# Reading an antibody interface on ribosomal protein L14e, change by change

One lysine in a loop gives this site its character: a long, flexible side chain ending in a positive charge, with greasy residues as close neighbours. A binder has to satisfy the charge and cover the grease at once. The target is 50S ribosomal protein L14e, and the binder is an antibody Fv, a heavy-chain and a light-chain variable domain. Both the structures and the effects on binding described here are computed predictions, not measurements.

Target sequence: MMDVGRVCTKIAGRDAGKKCVITEIIDDKYVMVDGECRARRVNINHLEPLDLVLKVNKSMSKEDIISAMKEAGLKLKERKRNQKELKQNKK

Starting binder: VH: DVQLVESGGGLVQPGGSRKLSCAASGFTFSDDPMHWVRQAPEMGLEWVAYISYDGSSKYYGDTVKGRFTISRDNPKNTLFLQMTSLRSEDTAMYYCAREGWDGLILPNAMDYWGQGTSVTVSS VL: NIMLTQSPSSLAVSAGERVTMSCKSTQSLDTYYDLGSPLAWYQQKPGQSPKLLIYWTSKRASGVPDRFTGSGSGTDFTLTINSVQPEDLAVYYCHQGSYPPTFGGGTKLEIK

A model of the two together, with the target as the first chain:
């Protein structure tokens, strides 16, 4: 099921394994996504849809989309922690 | 108060067509996905159709796919179900139902239902 | 498609008794997020439309009395009514929200 707000796992490309959200339906083959992945057009065959839908639209920023994903308790892939990348909002 | 009011039911011959309407009030209709669910006499509930908040995505139950079309007119706060090629097994009470948000998350549950409109398909 | 089997199909109890009813799915409804499974319970009183009681397995919908509790995980889910009231006469349906969404066959609750 591919609808706006649908959380997906990318299954191909540079961002494979990352969670993203459908922000716009382009046609029967392509959608726009954003989230852990880069904001871009992707083929629906490169997405695995999950049973989670978030309140998003095409005008929302990546940060807003990631915040909605975290509100659902979705466990996002952790990036390697850089020892110099310490911030208050990172561990 | 959230209200959903279905209309357009009635008696129809097999093979006929019928368009159901659902008038929404008391909430921002254009924010919320909508469903049609039906209940045959003395029977349980059957999901019929889904439409996303902006109408960009539509999905149908296997028993109605190809015969029914869900649509919405967001400026008029109205949901529709166009039914064609009606069969006796389509005889049911038809409910429209809202899938309301819990914060930013769609809960996969229908939190408000209309009173239903009855469709009877008889020869 | 995920099928839901409810049991018992009907039961009758006295007011004040505790009622437990079951919903079993043909596939696990476990999820990768913290909200709970997409399993809901609806109450349908005679002559009325369904009313949402519980979603995400255990979260009560607005205005639902706390005598209604939902629980479960995997394939096994339960609705419990701690102290049944006369107005609880209804058919109770479970529902799973994965695509395509499906309902159980219902459990009819009667009050003696």
């Amino acid at each position: 099921m591919m609808d706006v707000g649908r959380v997906c796992t990318k299954i191909a490309g540079r961002d494979a394994g990352k969670k993203c959200v459908i922000t716009e339906i382009i046609d029967d083959k392509y959608v726009m996504v954003d989230g852990e992945c880069r904001a871009r057009r992707v083929n629906i065959n490169h997405l695995e849809p999950l049973d989670l839908v978030l309140k998003v639209n095409k005008s929302m920023s990546k940060e807003d989309i990631i915040s909605a994903m975290k509100e659902a308790g979705l466990k996002l892939k952790e990036r390697k922690r850089n020892q110099k990348e310490l911030k208050q909002n990172k561990k | 108060d959230v209200q959903l009011v279905e209309s357009g039911g009635g008696l129809v011959q097999p093979g006929g067509s019928r368009k159901l309407s659902c008038a929404a009030s008391g909430f921002t209709f254009s924010d919320d996905p909508m469903h049609w669910v039906r209940q045959a006499p003395e029977m349980g509930l059957e999901w019929v159709a889904y439409i996303s908040y902006d109408g960009s995505s539509k999905y149908y139950g296997d028993t109605v796919k190809g015969r029914f079309t869900i649509s919405r007119d967001n400026p008029k706060n109205t949901l529709f179900l166009q039914m064609t090629s009606l069969r006796s097994e389509d005889t049911a009470m038809y409910y429209c139902a809202r899938e309301g948000w819990d914060g930013l998350i769609l809960p996969n549950a229908m939190d408000y239902w209309g009173q239903g409109t009855s469709v009877t398909v008889s020869s | 498609n995920i099928m839901l089997t409810q049991s018992p199909s009907s039961l009758a109890v006295s007011a004040g008794e505790r009622v437990t009813m079951s919903c079993k799915s043909t596939q696990s409804l476990d999820t990768y997020y913290d909200l709970g499974s997409p399993l809901a319970w609806y109450q349908q009183k005679p002559g009325q439309s369904p009313k949402l009681l519980i979603y995400w397995t255990s979260k009560r919908a607005s205005g639902v009395p706390d005598r209604f509790t939902g629980s479960g995980s995997g394939t096994d889910f339960t609705l419990t009514i701690n102290s049944v009231q006369p107005e609880d006469l209804a058919v109770y349906y479970c529902h799973q929200g994965s695509y395509p969404p499906t309902f159980g066959g219902g459990t009819k609750l009667e009050i003696k």

Residues are numbered sequentially along each chain. The lysine is target K55. In the starting model, heavy-chain D31 forms a salt bridge with it, heavy-chain W101 packs against it and its neighbours V53 and L54, and the backbone of heavy-chain L104 hydrogen-bonds to its backbone. Elsewhere, CDR-H2 lies over the target's first residues, M1 to V4, and the light chain reaches L50, D51 and the helix residue A72. Each mutant below is compared with the parent sequence, meaning the best design so far.

## Heavy-chain S52F

Position 52 sits in CDR-H2, near the start of the target chain. Does S52F do anything to predicted binding at all?

Yes, it is predicted to strengthen it, and F52 joins the parent sequence. The small serine has no steady contact with the target, whereas the phenylalanine packs against D3, V4 and V53. Nearby, S57 gains a hydrogen bond to D3, while Y50 loses one and Y53 and S56 lose their packing. The likely benefit is the new nonpolar surface set against the two valines.

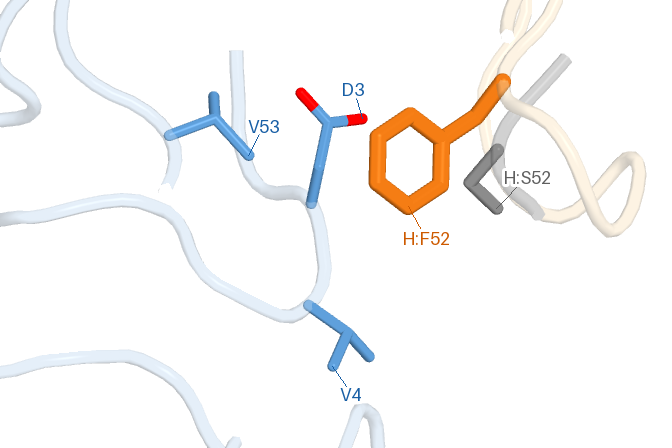
Heavy-chain S52F beside target residues D3, V4 and V53, with the old side chain in gray, the new one in orange and the target in blue. These views use one predicted model apiece and draw its polar contacts as dashes; the discussion ignores those that don't recur across predictions.

## Heavy-chain N108Q with light-chain L35A

One change lengthens a polar side chain in CDR-H3; the other trims a leucine in CDR-L1. How's predicted binding affected by the pair?

It isn't, really: the computed result is about level, and the parent sequence stays as it is. N108 hydrogen-bonds to the backbone of D51, while Q108 only packs against that residue. A35 gives up the leucine's packing on A72, but heavy-chain I105 picks up contact with L52. Perhaps these small losses and gains offset one another.

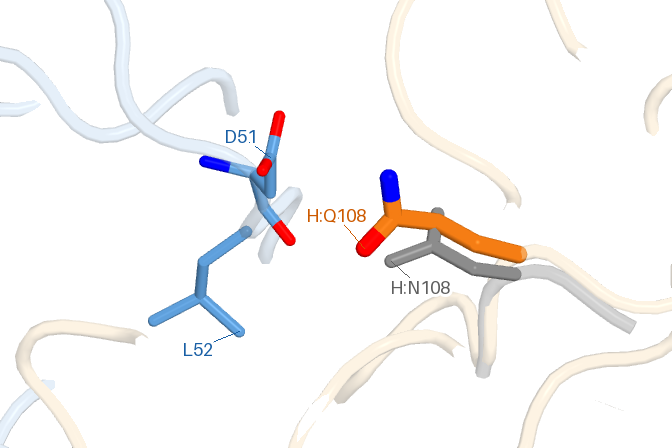
Heavy-chain N108Q beside target residues D51 and L52.

## Heavy-chain G103P with light-chain Y33A

Here a CDR-H3 glycine becomes a proline, and a CDR-L1 tyrosine shrinks to alanine. How is the predicted thermodynamic favourability of binding affected?

It goes down, by a large margin, so neither change is kept. G103 makes only marginal contact with K55, but Y33 hydrogen-bonds to the backbone of D51 and packs on L52 and L74. The mutant's binding pose is too uncertain for its new contacts to be read. Alanine cannot replace the tyrosine's ring or hydroxyl, and proline may stiffen the loop; the two effects cannot be separated.

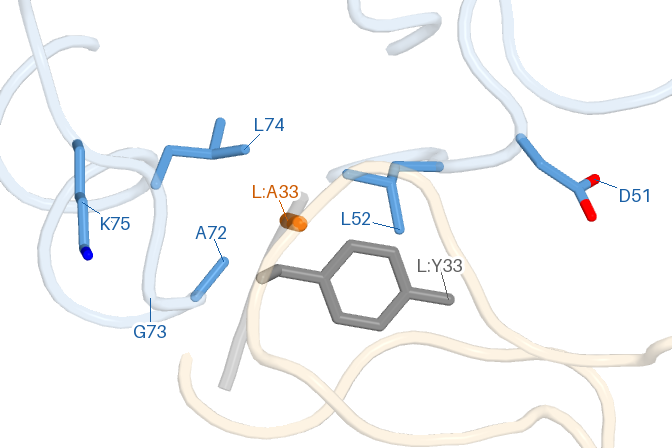
Light-chain Y33A beside target residues D51, L52, A72, G73, L74 and K75.

## Light-chain P38Y, S98T and Y99F

This mutant alters CDR-L1 at position 38 and CDR-L3 at positions 98 and 99. Do the three changes together do anything to predicted binding?

Yes, they are predicted to strengthen it, and all three enter the parent sequence. P38 has no steady target contact, but Y38 packs on D51 and hydrogen-bonds to its backbone. T98 packs on D51 where S98 had a hydrogen bond, and F99 keeps the tyrosine's packing on M1. On the heavy chain, Y50 loses contact with M1, and F52 with V4. Y38's added ring and hydroxyl plausibly help, though the trio was never split.

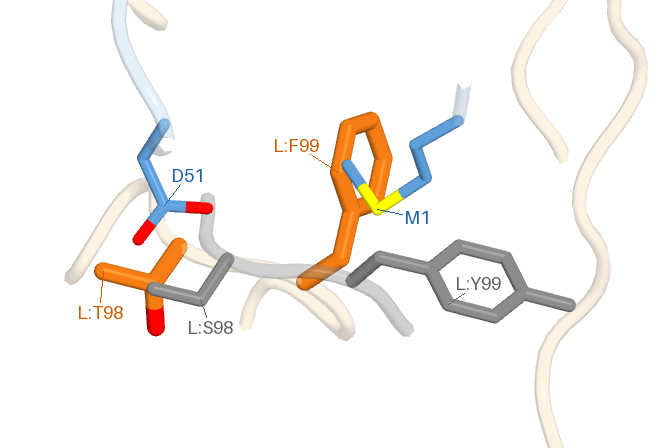
Light-chain Y99F and S98T beside target residues M1 and D51.

## Heavy-chain D32Y and E99N with light-chain Y32D

Two heavy-chain acids, in CDR-H1 and CDR-H3, are replaced, while a CDR-L1 tyrosine becomes an acid. How's predicted binding affected?

Negatively, and strongly, so the parent sequence is unchanged. Neither heavy-chain position touches the target steadily before or after. Light-chain Y32 loses its packing on L50, and D32 instead forms a backbone-to-backbone hydrogen bond with K75. Heavy-chain N108 also loses its bond to the backbone of D51. These contacts seem too modest to explain so large a drop.

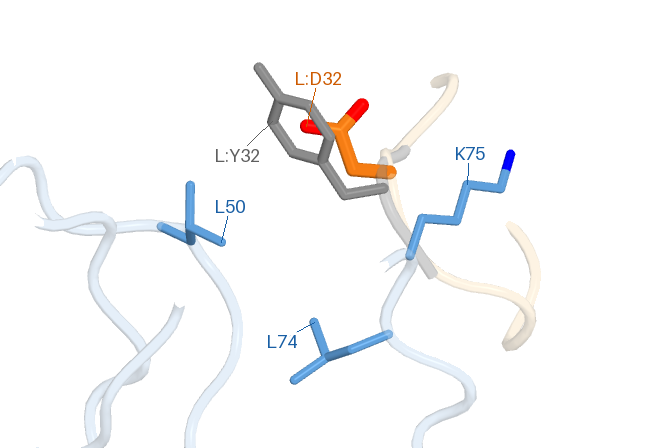
Light-chain Y32D beside target residues L50, L74 and K75.

## Heavy-chain S57Y, W101N and L106I

A small CDR-H2 serine becomes bulky, a CDR-H3 tryptophan becomes small and polar, and a nearby leucine becomes isoleucine. How is the predicted thermodynamic favourability of binding affected?

It goes down a long way, and none of the three is carried forward. In the parent sequence, S57 hydrogen-bonds to D3, W101 covers V53, L54 and K55, and L106 packs on V53 while pairing with it backbone to backbone. The mutant has no reliably modelled pose to compare. Losing the tryptophan's broad aromatic surface is a plausible contributor, but the changes came together.

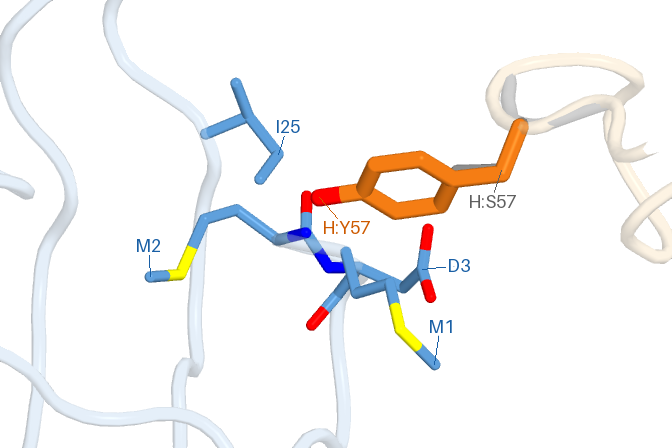
Heavy-chain S57Y, laid onto the earlier design's pose, beside target residues M1, M2, D3 and I25.

## Heavy-chain F52S, G103R and L104Q

This mutant puts serine back at position 52, adds a positive charge at 103 and makes 104 polar. Do these changes do anything to predicted binding?

Yes, they are predicted to weaken it greatly, and the parent sequence keeps F52, G103 and L104. R103 gains a salt bridge with E71. Against that, S52 loses the phenylalanine's packing on D3 and V53, and Q104 loses leucine's packing on K55 and A68, though its backbone bond to K55 survives. S57 and two light-chain residues, D34 and L35, lose contacts too. One new charge pair apparently does not repay the lost nonpolar cover.

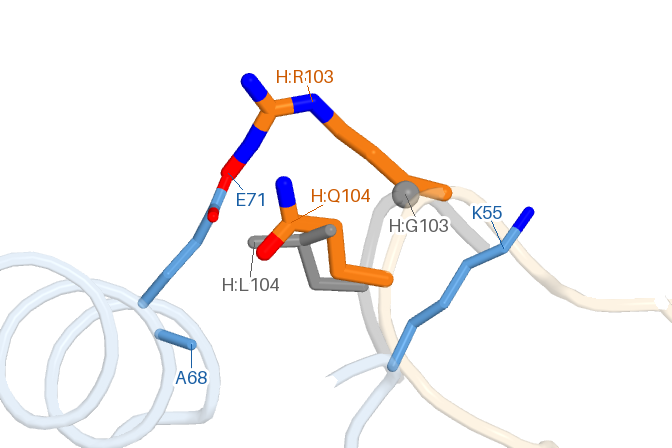
Heavy-chain L104Q and G103R beside target residues K55, A68 and E71.

## Heavy-chain Y53N with light-chain Y32D and L35I

Two tyrosines become smaller polar or charged residues, and a leucine becomes its branched isomer. How's predicted binding affected?

It isn't, really; the parent sequence stands. Y53 has only a slight contact with V4, and N53 has none that lasts. D32 trades packing on L50 for contact with K75, a plausible partner for an acid. I35 touches L52 and A72 only lightly, where L35 packs on A72. Since Y32D is tolerated in this company, it probably isn't enough by itself to cause the earlier large loss.

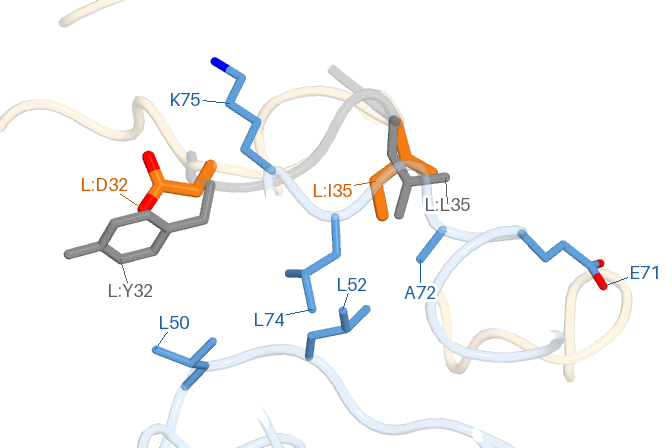
Light-chain Y32D and L35I beside target residues L50, L52, E71, A72, L74 and K75.

## Heavy-chain L104P

This single change places a rigid proline in the middle of CDR-H3. How is the predicted thermodynamic favourability of binding affected?

It goes down, and L104 stays. The backbone hydrogen bond to K55 persists and P104 still packs on A68, now with E71, but the packing on K55 disappears. Light-chain D34 also loses a backbone bond with A72. Proline's compact, constrained side chain probably covers the lysine less well than leucine does.

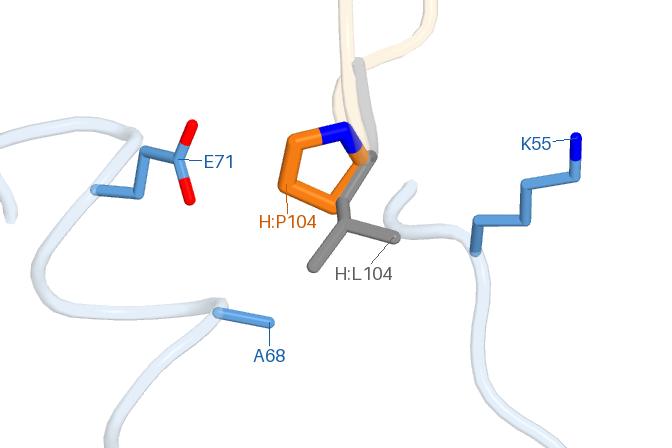
Heavy-chain L104P beside target residues K55, A68 and E71.

## Heavy-chain F52N and L104I

The CDR-H2 phenylalanine gives way to a polar asparagine, while the CDR-H3 leucine becomes isoleucine. Do the two changes do anything to predicted binding?

Yes, they are predicted to strengthen it, and both join the parent sequence. N52 hydrogen-bonds to D3 as well as packing on it, though F52's contact with V53 goes. I104 keeps its backbone bond and its packing on K55, and adds E71 and A72. D31 regains its salt bridge with K55, and Y50 its bond to D3, while N108 and light-chain D34 lose contacts. A neutral polar group plausibly suits acidic D3, but the pair's gain cannot be divided.

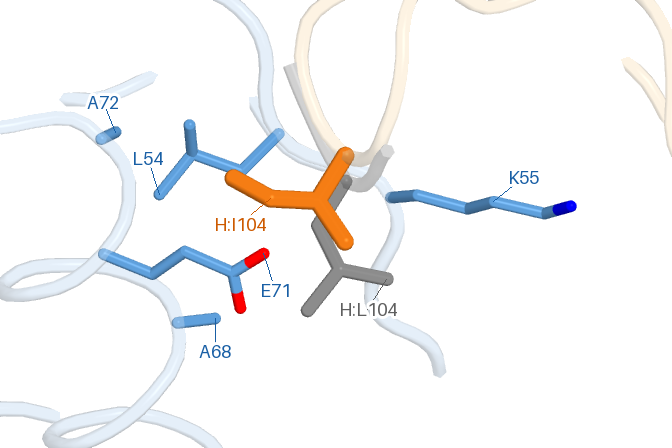
Heavy-chain L104I beside target residues L54, K55, A68, E71 and A72.

## Heavy-chain I105L

Next door in CDR-H3, isoleucine becomes leucine, an isomer of the same size. How's predicted binding affected?

Negatively, so I105 stays. Both side chains pack on L52 and A72, and no other contact changes. The contacts therefore don't explain the drop; a subtle difference in shape is possible, but unproven.

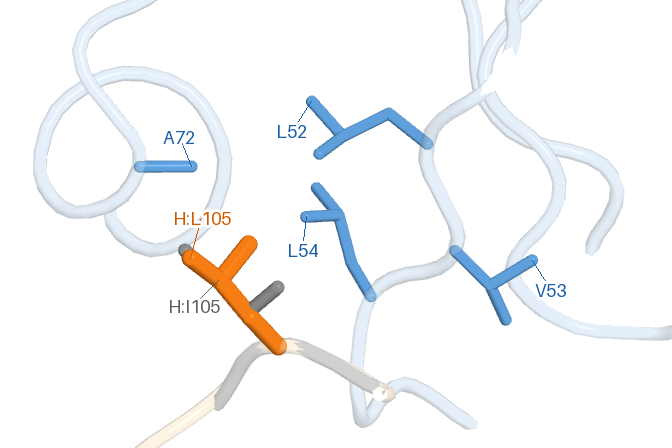
Heavy-chain I105L beside target residues L52, V53, L54 and A72.

## Heavy-chain W101Q with light-chain D30K

A large aromatic residue becomes a polar one, and a CDR-L1 acid becomes a base. How is the predicted thermodynamic favourability of binding affected?

It goes down sharply, and the parent sequence is retained. Q101 gains a hydrogen bond to K55 but no longer covers V53 and L54. K30 packs on acidic D51, and the salt bridge to K55 passes from heavy-chain D31 to D32. The missing aromatic cover is the likelier weakness, although the two changes are not tested apart.

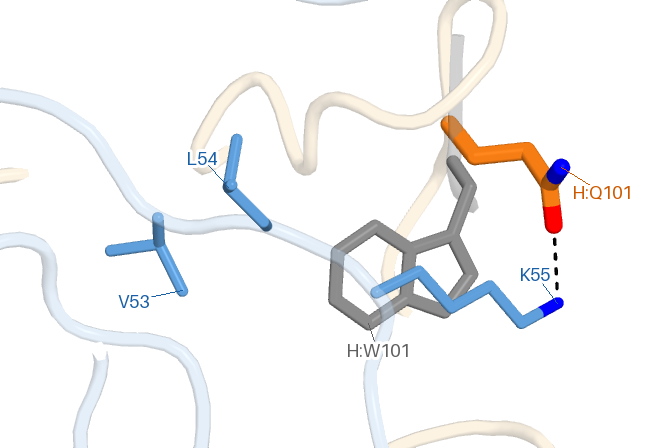
Heavy-chain W101Q beside target residues V53, L54 and K55.

## Heavy-chain S56D

This change puts a negative charge in CDR-H2, where the parent's serine packs on I25. Does S56D do anything to predicted binding?

Yes, it is predicted to weaken it, and S56 remains. D56 makes no steady contact, so the packing on I25 is lost. Y50 and N52 also lose their hydrogen bonds to D3, with Y59 gaining one. A charged group is probably a poor match for greasy I25.

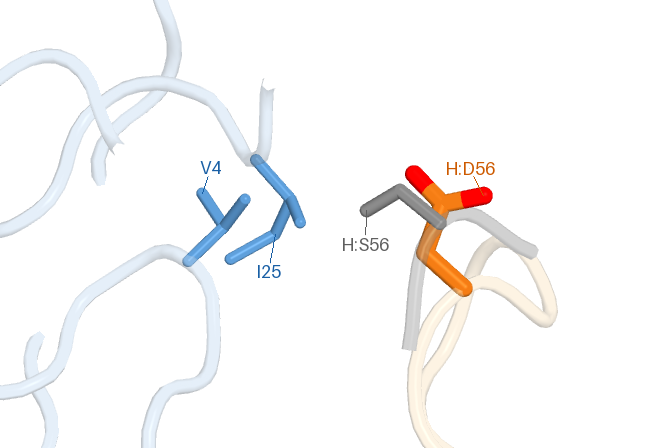
Heavy-chain S56D beside target residues V4 and I25.

## Heavy-chain N52D

Asparagine and aspartate are nearly the same size, but only aspartate normally carries a negative charge. How's predicted binding affected by N52D?

Negatively, and N52 is kept. N52 bonds to D3 and packs on it; D52 does neither, and only grazes V4. S57 trades its hydrogen bond to D3 for packing, and light-chain Y32 loses contact with K19. Repulsion between two acids is the natural inference.

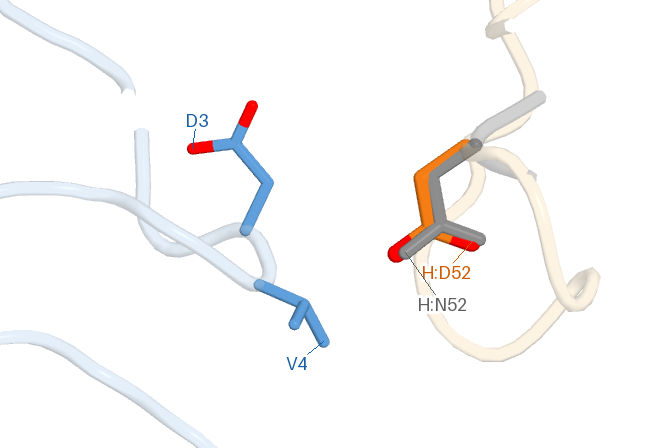
Heavy-chain N52D beside target residues D3 and V4.

## Heavy-chain W101Y and I104L with light-chain F99S

Two CDR-H3 residues become close relatives of themselves, while a CDR-L3 phenylalanine becomes a small serine. How is the predicted thermodynamic favourability of binding affected?

It goes down by a large margin, and all three parent residues stay. Y101 packs on K55 but not on V53 or L54. L104 holds its backbone bond yet exchanges contact with K55 and A72 for A68, and S99 scarcely meets M1. Reduced nonpolar cover is a reasonable shared explanation, with no way to apportion it.

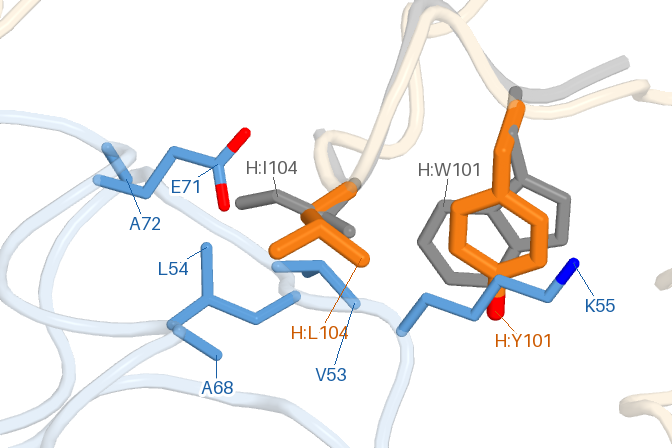
Heavy-chain I104L and W101Y beside target residues V53, L54, K55, A68, E71 and A72.

## Heavy-chain I104F

This single change swaps a branched aliphatic side chain for a larger aromatic ring. Does I104F do anything to predicted binding?

Yes, it is predicted to weaken it, by a large margin, so I104 is kept. F104 retains the backbone bond and the packing on K55 and E71, and exchanges A72 for A68. Other residues gain contacts with D3 and D51, but N52 loses its bond to D3 and I105 its packing on L52. The ring is probably too bulky for this spot.

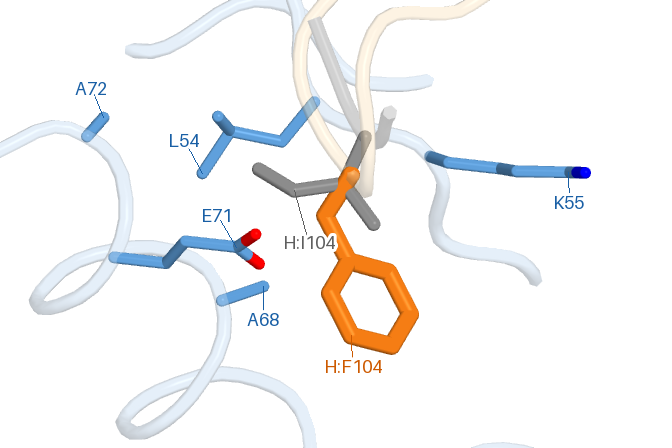
Heavy-chain I104F beside target residues L54, K55, A68, E71 and A72.

The overall best design is therefore the parent sequence carrying heavy-chain S52N and L104I with light-chain P38Y, S98T and Y99F. It is predicted to bind far better than the starting design.

Final binder: VH: DVQLVESGGGLVQPGGSRKLSCAASGFTFSDDPMHWVRQAPEMGLEWVAYINYDGSSKYYGDTVKGRFTISRDNPKNTLFLQMTSLRSEDTAMYYCAREGWDGIILPNAMDYWGQGTSVTVSS VL: NIMLTQSPSSLAVSAGERVTMSCKSTQSLDTYYDLGSYLAWYQQKPGQSPKLLIYWTSKRASGVPDRFTGSGSGTDFTLTINSVQPEDLAVYYCHQGTFPPTFGGGTKLEIK

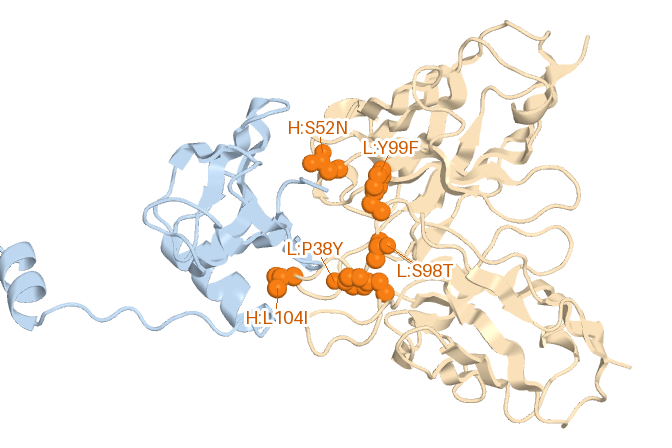
The whole final complex, with the target in pale blue, the binder in pale orange and the side chains that differ from the start as orange spheres.

## What this target wants from a binder

The predictions favor a CDR-H3 that covers K55 and its neighbours with nonpolar surface. At heavy-chain 101, tryptophan spans V53, L54 and K55; asparagine, glutamine and tyrosine all appear only in losing combinations, so the case for tryptophan is strong but not isolated. At 104, a medium-sized aliphatic side chain looks best. Proline and phenylalanine each lose on their own, while the preference for isoleucine over leucine rests on combined changes. At 105, isoleucine beats leucine directly. D31, never varied here, offers K55 an opposite charge.

Around acidic D3, CDR-H2 does best with neutral side chains that can hydrogen-bond. At 52, phenylalanine improves on serine, asparagine replaces it only alongside L104I, and aspartate is clearly worse than asparagine. At 56, serine suits the space by I25 better than aspartate does. The predictions thus advise against adding acids at either position.

On the light chain, aromatic residues at 33, 38 and 99 meet L52 and L74, D51, and M1 respectively, though their separate values remain untested. Positions 32 and 35 look more forgiving, since changes there appear in combinations that come out level. The broader lesson is to match the character of each patch before counting contacts: a new hydrogen bond or salt bridge doesn't reliably make up for lost nonpolar cover.